Mutating a nanobody against a 2Fe-2S cluster binding protein

The binder covers a patch of target made of a strand, the loop after it and a short helix, with the chain's first residue nearby. The target is a 2Fe-2S iron-sulfur cluster binding domain-containing protein from Gammaproteobacteria, possibly just one domain of it. All structures and binding changes here are computed by a model, and none is measured.

Target sequence: MPSITYIKADNEEITLNVPSGMTLMHGATLNNIDGLLAECGGAMICATCHCYIDQQFVNKIKPASAGERDKLRIVNTPMPNSRLACQIPVTEAIEGIRVYLPASQVLNR

Starting nanobody: QVQLQESGGGLVQAGGSLRLSCVASGRISSDYIRVWFRQAPGKERKFVAAITTRRAYYAESVKGRFTISRDNAKNTVHLQMNSLKPEDTAVYYCHSFLGSLGLEYWGKGTQVTVSS

Co-folded model of the target and the binder:
């Protein structure tokens, strides 16, 4: 199981092992980590699983689809390393990934 | 040393139902997350459903059709699969993990085949 570190907006770090075949959203929500709402449960219709991916890992994860990029336009405080956690599969390639959670999942409409 | 054993797989017509069971040979604490994964030939293993002490989670492709449940007294997890489709054809794996300690158990899998 790859090791994943979630960094909350208050800088609390939580490190968990998550099985391959889940997503970064599942790692957080199944383990009750605050900072992801995931209102749609990962259906990519709500954009409430916004996170920032450590630059070291941007090239080790599946690129954002056009649909994901469209949803990222309405997240609070989008950055070049913004992703939807529900769209990032857990794989062995992301061992030790650091995932930063924003202070708010309130959308910019 | 806990071993997970799946049962209830088989061949079923599209629109039909199956109920998978996963029995543990030893005690698994309630803190473990109980999971079903599936893997179609030539594809990556994918999440299907998970259950914690608090709630259940489902992949979007199965939401509304599949129901995960657990019976802690019998060390058993179930997956009720309704309205089955050909794309549900896969080997289904029972899994249990405790992420804070890096502990996990895997079953050997049970084949589910949905014919049109």
């Amino acid at each position: 199981m790859p090791s994943i570190t979630y960094i909350k907006a208050d800088n609390e770090e939580i490190t968990l092992n998550v099985p391959s075949g889940m997503t970064l959203m599942h790692g957080a929500t199944l383990n009750n980590i605050d900072g992801l709402l995931a209102e749609c449960g990962g259906a990519m219709i709500c954009a409430t699983c916004h996170c920032y991916i450590d630059q070291q890992f941007v090239n080790k994860i599946k690129p954002a689809s056009a649909g994901e990029r469209d949803k990222l336009r309405i997240v609070n405080t989008p950055m070049p390393n913004s992703r939807l956690a529900c769209q990032i599969p857990v794989t062995e390639a992301i061992e030790g990934i650091r995932v930063y959670l924003p202070a708010s999942q309130v959308l910019n409409r | 040393q806990v071993q997970l054993q799946e049962s209830g797989g088989g061949l079923v017509q599209a629109g039909g139902s199956l109920r998978l069971s996963c029995v543990a040979s030893g005690r698994i604490s309630s803190d473990y997350i109980r999971v079903w994964f599936r893997q179609a030939p030539g594809k990556e293993r994918k999440f299907v459903a998970a259950i914690t002490t608090r709630r259940a989670y489902y992949a979007e492709s199965v939401k509304g059709r599949f129901t995960i449940s657990r019976d802690n007294a019998k060390n058993t997890v179930h997956l009720q699969m309704n309205s089955l489709k050909p794309e549900d054809t896969a080997v289904y794996y029972c899994h249990s993990f405790l992420g804070s300690l890096g502990l996990e158990y895997w079953g050997k899998g049970t084949q589910v085949t949905v014919s049109s």

Residues are numbered sequentially along each chain, not by an antibody scheme. CDR1, CDR2 and CDR3 are the nanobody's variable loops, carried on its framework. Every mutation is in the binder, and each mutant is compared with the parent sequence, meaning the best design so far.

1. Problem: What is the expected effect of Ala50→Val in CDR2 with Gly99→Glu in CDR3? Solution: They are expected to diminish binding greatly. In the parent, Ala50 rests against target Leu30, and Gly99 makes a backbone-to-backbone hydrogen bond with target Asn17. The mutant has no reliable pose. Both side chains grow, so either might crowd the interface.

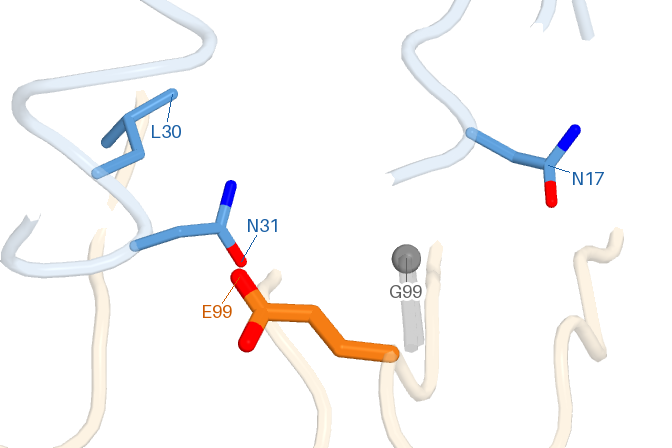
Gly99→Glu overlaid on the parent's pose near Asn17, Leu30 and Asn31, with old side chains gray, new ones orange and target residues blue. In every panel, a dashed line is a polar contact in that particular model; the description keeps to bonds found in a majority of the models.

2. Problem: Would Phe97→Leu and Glu104→Asp, both in CDR3, leave the nanobody binding any differently? Solution: Yes, far more weakly, the model predicts. Phe97 lies against target Met1, Pro19 and Met22, and Glu104 against Met1. The shorter replacements may not reach these partners, but the model cannot place the mutant with confidence.

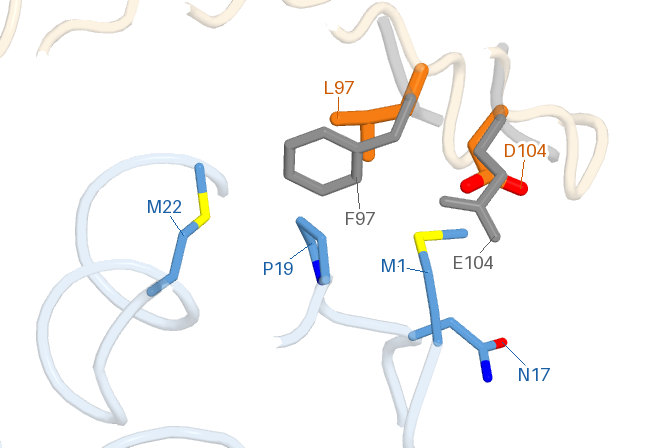
Phe97→Leu and Glu104→Asp overlaid on the parent's pose near target Met1, Pro19 and Met22.

3. Problem: Would Leu103→Lys in CDR3 hurt how the binder sticks? Solution: No, it is predicted to help. Leucine and lysine alike only graze target Met1, so the contacts do not explain the gain. A charged side chain may suit this peripheral position better than a greasy one. This mutant becomes the parent sequence.

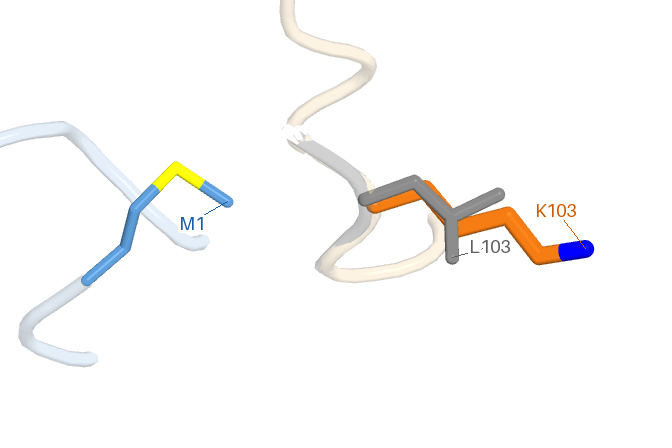
Leu103→Lys beside target Met1.

4. Problem: What should Val35→Trp in CDR1 do to binding? Solution: It is expected to weaken binding sharply. Val35 sits against target Met22, and with tryptophan no dependable pose emerges. The large double ring probably cannot fit where the compact valine does.

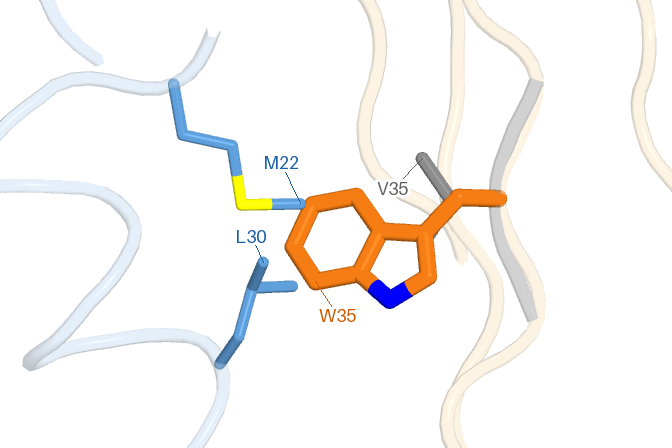
Val35→Trp overlaid on the parent's pose near target Met22 and Leu30.

5. Problem: Does the nanobody bind differently with Phe97→Leu and Ser100→Thr in CDR3? Solution: Yes, predicted binding is much weaker, and the pose is uncertain. Parent Ser100 merely brushes target Leu16, whereas Phe97 spans the nonpolar Met1, Pro19 and Met22. Leu97 also features in mutant 2, which casts suspicion on losing the ring without isolating it.

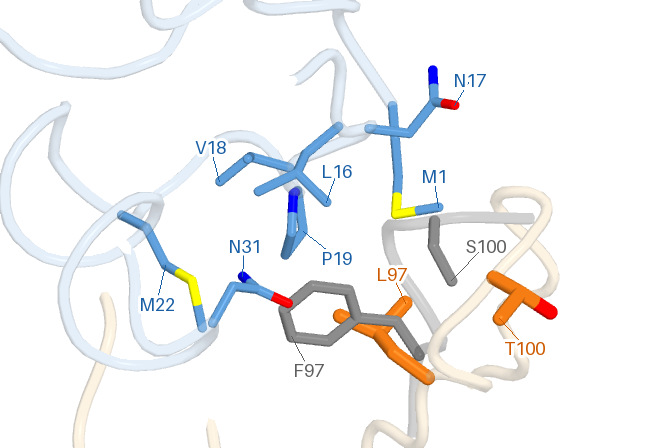
Phe97→Leu and Ser100→Thr overlaid on the parent's pose near target Met1, Leu16, Pro19 and Met22.

6. Problem: Would Gly99→Thr with Glu104→Tyr in CDR3 hurt binding? Solution: Yes, the pair is predicted to hurt badly, leaving no trustworthy pose. Branched threonine could distort the backbone that bonds to target Asn17, or tyrosine could be too bulky for Glu104's place beside target Met1.

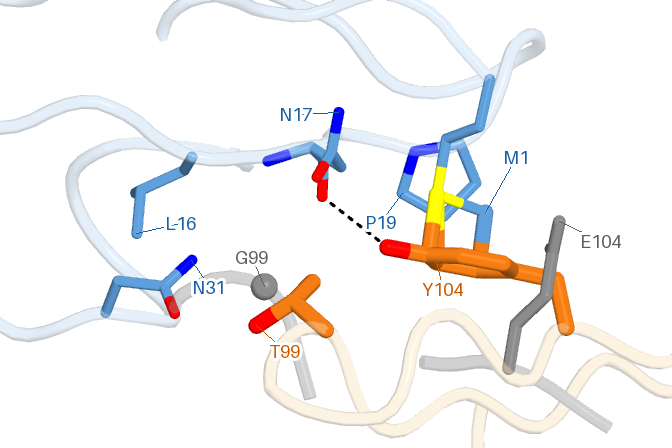
Gly99→Thr and Glu104→Tyr near target Met1, Asn17 and Pro19.

7. Problem: What effect is expected from Leu98→Asp and Gly99→Thr in CDR3? Solution: A large drop in binding is expected, with the placement left uncertain. Leu98 has no lasting target contact, though it may support its own loop. Thr99 again alters the residue bonded to target Asn17, but either mutation could be responsible.

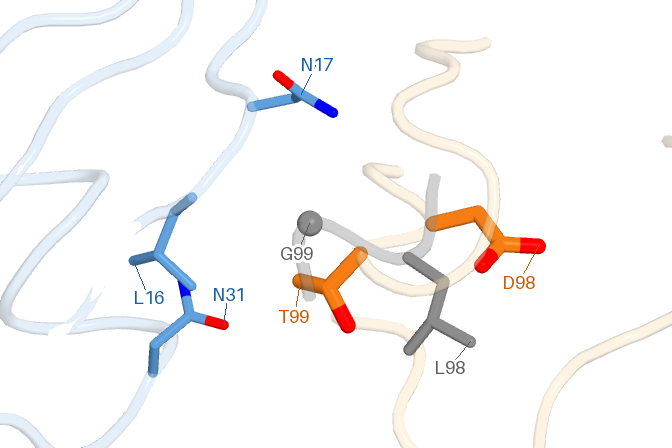
Leu98→Asp and Gly99→Thr near target Leu16, Asn17 and Asn31.

8. Problem: Would Gly102→Ile in CDR3 change how the nanobody binds? Solution: Yes, it is predicted to bind more weakly. Both residues make only glancing contact with target Met1 and Asn17, so the added bulk gains nothing visible. Perhaps the loop needs glycine's freedom to turn.

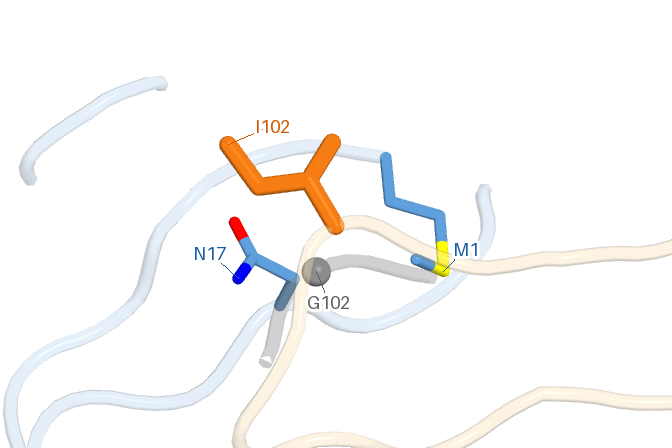
Gly102→Ile near target Met1 and Asn17.

9. Problem: Would Val35→Lys in CDR1 and His95→Phe in CDR3 harm the interaction? Solution: Yes, severely, according to the prediction, and no clear pose remains. Lysine brings a charge to where valine meets nonpolar target Met22, which is probably costly. Phenylalanine also replaces the smaller, polar ring that lies on target Pro19, so the blame may be shared.

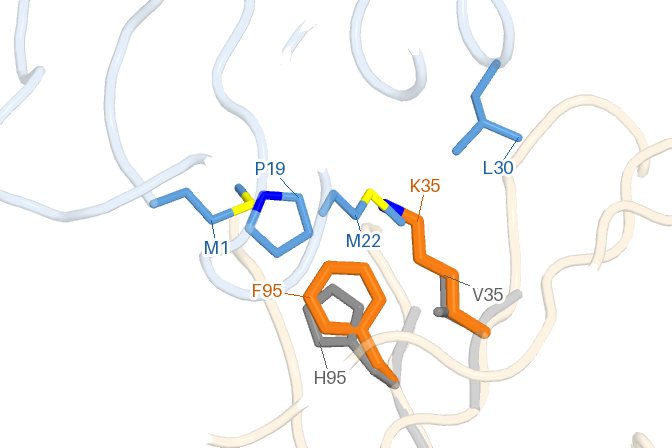
Val35→Lys and His95→Phe overlaid on the parent's pose near target Pro19 and Met22.

10. Problem: What is the expected effect of Lys103→Phe in CDR3? Solution: It is expected to diminish binding. Like lysine, phenylalanine hardly reaches target Met1. Both leucine and phenylalanine trail lysine here, suggesting that a hydrophobic side chain finds too little surface to bury itself against.

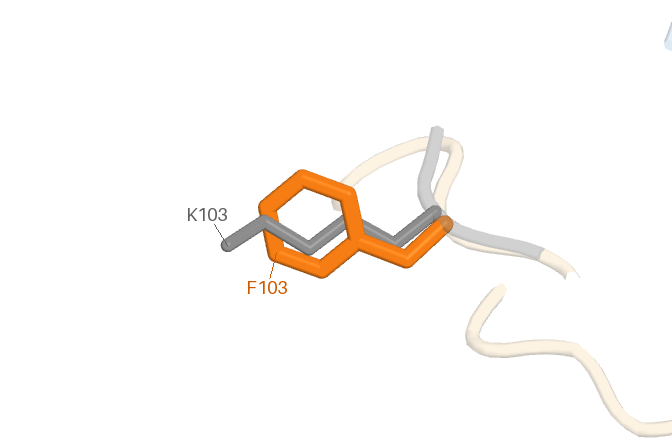
Lys103→Phe, with no target residue close enough to be drawn.

11. Problem: Would Thr52→Phe in CDR2 with Gly102→Tyr in CDR3 make a difference? Solution: Yes, modelled binding is far weaker, with no settled pose. In the parent, Thr52 just skims target Leu30, and Gly102 skims Met1 and Asn17. Light contact need not mean there is room for an aromatic ring.

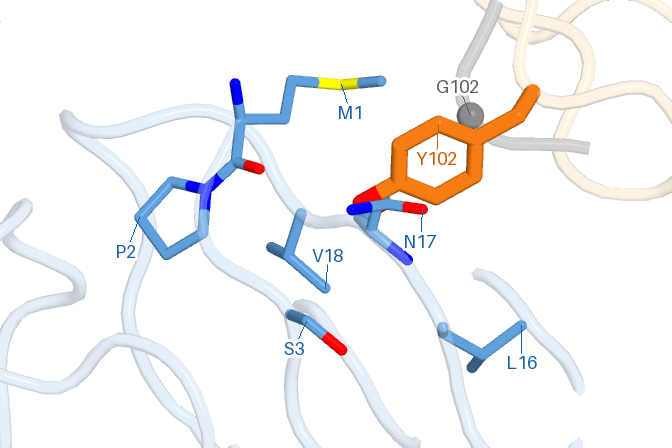
Gly102→Tyr overlaid on the parent's pose near target Met1, Leu16 and Asn17.

12. Problem: Would Tyr57→Phe in CDR2 and Lys103→Pro in CDR3 hurt binding? Solution: Yes, they are predicted to hurt a great deal. Phe57 keeps tyrosine's contact with target Leu30 and adds Thr29, while binder Arg54 gains a hydrogen bond to target Asn32. Pro103 loses the faint touch on target Met1. These contacts hardly explain the loss; proline may strain CDR3, or the missing hydroxyl may matter.

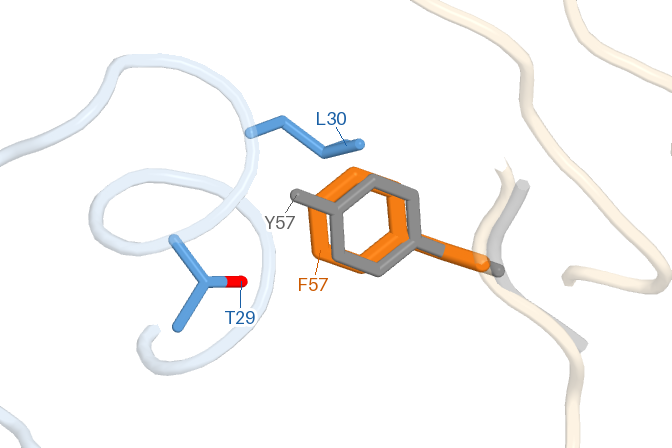
Tyr57→Phe beside target Thr29 and Leu30.

13. Problem: What should follow from Ile33→Leu in CDR1 with Lys103→Val in CDR3? Solution: Binding is expected to fall steeply, and the model finds no convincing pose. Leucine reshapes the side chain that meets target Leu30, while valine removes the charge near target Met1. This mutant cannot separate the two effects.

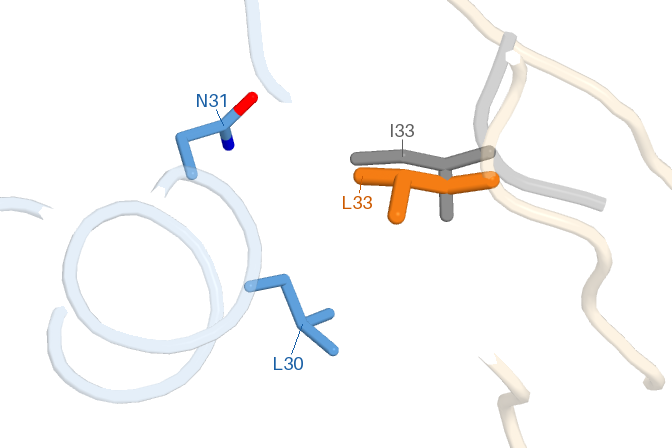
Ile33→Leu near target Leu30 and Asn31.

14. Problem: Would the nanobody bind differently with Thr52→Trp in CDR2 and Gly99→Ser in CDR3? Solution: Yes, far more weakly in the prediction, with its position unresolved. Tryptophan may overfill the space by target Leu30, and even small serine may restrict the backbone that pairs with target Asn17.

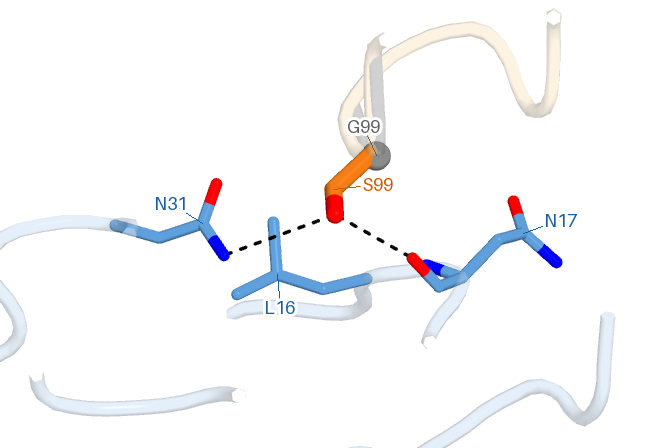
Gly99→Ser near target Leu16, Asn17 and Asn31.

15. Problem: Would Ala50→Tyr in CDR2 with Glu104→Gln in CDR3 impair binding? Solution: Yes, heavy impairment is predicted, without a reliable pose. Glutamine keeps the length of the glutamate lying against target Met1 but drops its charge. Tyrosine is much larger than the alanine against target Leu30, making crowding plausible though unproven.

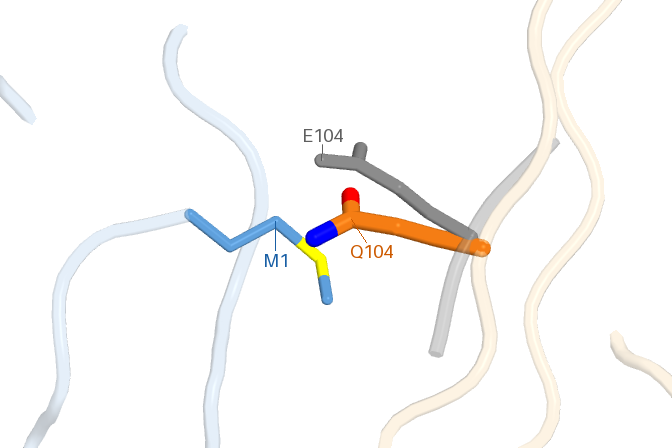
Glu104→Gln overlaid on the parent's pose beside target Met1.

16. Problem: What is the expected effect of Ile33→Leu alone in CDR1? Solution: It is expected to diminish binding greatly, again leaving the pose in doubt, so it could account for mutant 13 by itself. Leucine matches isoleucine in size but branches farther from the backbone. The fit against target Leu30 apparently depends on shape as well as hydrophobicity.

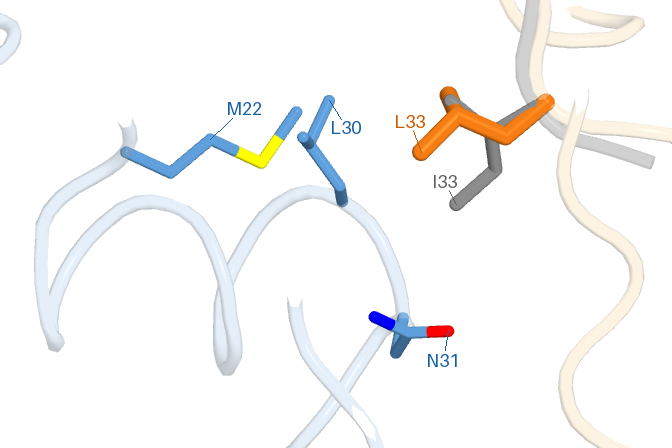
Ile33→Leu overlaid on the parent's pose near target Met22, Leu30 and Asn31.

17. Problem: Would Phe97→Glu in CDR3 alter binding? Solution: Yes, it is predicted to become much weaker, and no firm pose survives. A carboxylate replaces the ring against target Met1, Pro19 and Met22. Together with the leucine mutants, this suggests that the patch favors a broad, nonpolar side chain.

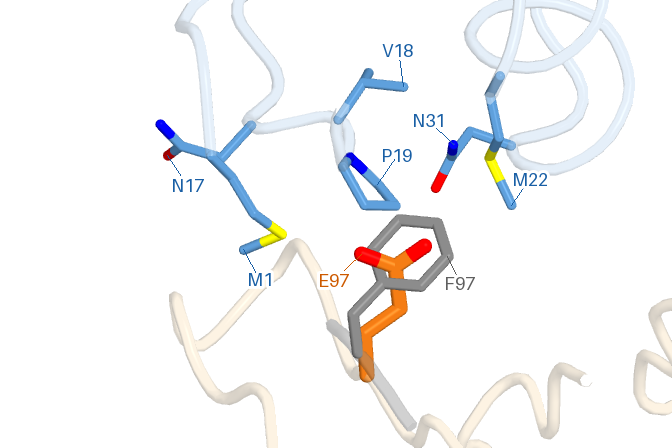
Phe97→Glu overlaid on the parent's pose near target Met1, Pro19 and Met22.

18. Problem: Would Gly99→Arg and Ser100→Asn in CDR3 hurt how the binder sticks? Solution: Yes, they are predicted to hurt considerably. Arg99 keeps the backbone bond to target Asn17, adds packing against Leu16 and Asn31, and hydrogen-bonds to Asn31. Asn100 grazes target Asn17 as well as Leu16, and binder Gly102 gains a backbone hydrogen bond to Asn17. The added contacts do not account for the result; loop strain might.

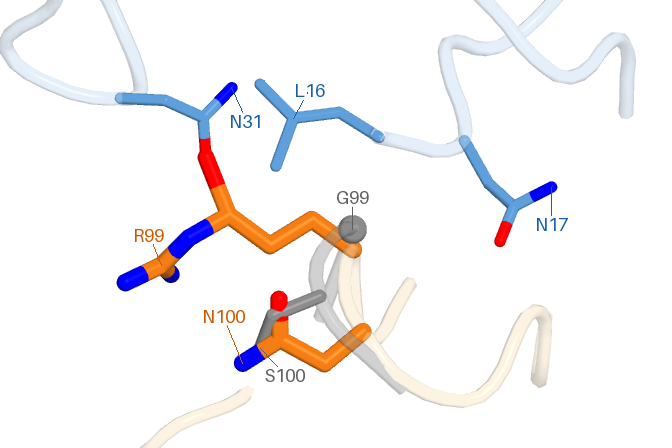
Gly99→Arg and Ser100→Asn near target Leu16, Asn17 and Asn31.

19. Problem: What is the expected effect of Thr52→Asn in CDR2 with Leu101→Glu in CDR3? Solution: They are expected to enhance binding. Where threonine only skims target Leu30, Asn52 packs against it and hydrogen-bonds to its backbone. Binder Tyr57 gains packing on target Met25 and His26 and a hydrogen bond to Thr29. In the framework, Phe37 loses contact with target Pro19 and Gly21, and Phe47 loses its backbone bond to Gly21. Position 101 has no persistent target contact before or after. A closer grip on the helix may explain the gain, though neither mutation is tested alone. Both are kept.

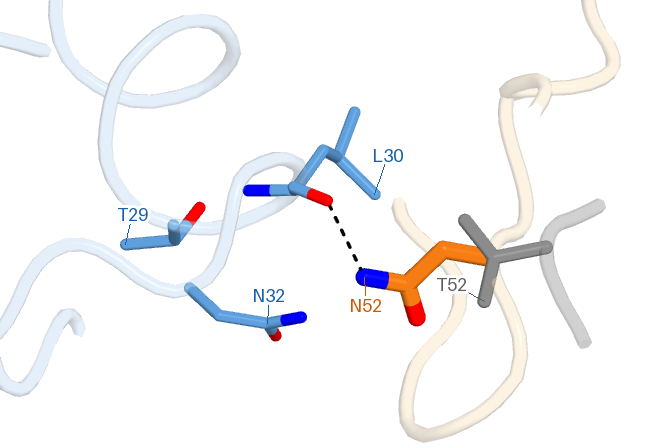
Thr52→Asn near target Thr29, Leu30 and Asn32.

The best design overall is mutant 19, carrying Thr52→Asn, Leu101→Glu and Leu103→Lys. It is predicted to bind far better than the starting nanobody, and its interface is modelled with confidence.

Final sequence: QVQLQESGGGLVQAGGSLRLSCVASGRISSDYIRVWFRQAPGKERKFVAAINTRRAYYAESVKGRFTISRDNAKNTVHLQMNSLKPEDTAVYYCHSFLGSEGKEYWGKGTQVTVSS

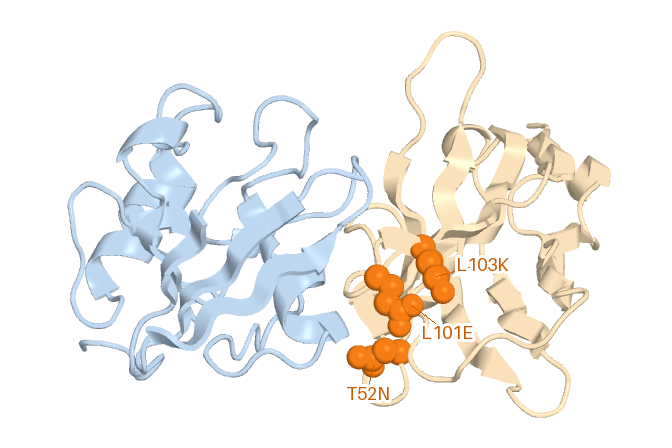
The final complex, with the target pale blue, the binder pale orange and the side chains that differ from the start as orange spheres.

What does this target want from a binder? At its helix, the predictions favor isoleucine at binder position 33 against Leu30, a small polar asparagine at 52 that reaches Leu30's backbone, and Tyr57 lying along the helix with a hydrogen bond to Thr29. Over the target's Met1, Pro19 and Met22, they favor the aromatic Phe97, with compact, nonpolar Val35 also on Met22. The favored design retains binder Phe37 and Phe47 on Met22, His95 on Pro19, Glu104 on Met1, Glu60 on Ala43 and Gly99 bonded to Asn17's backbone, though none of these is tested alone.

At the rim of CDR3, the predictions favor lysine over hydrophobic residues at 103 and glycine at 102, and they accommodate glutamate at 101. They argue against bulk at 35, charge at 97 and even the mild change to leucine at 33. Enlarging Ala50, putting an aromatic ring at 52 and replacing Gly99 also look risky, although that evidence comes only from paired mutations.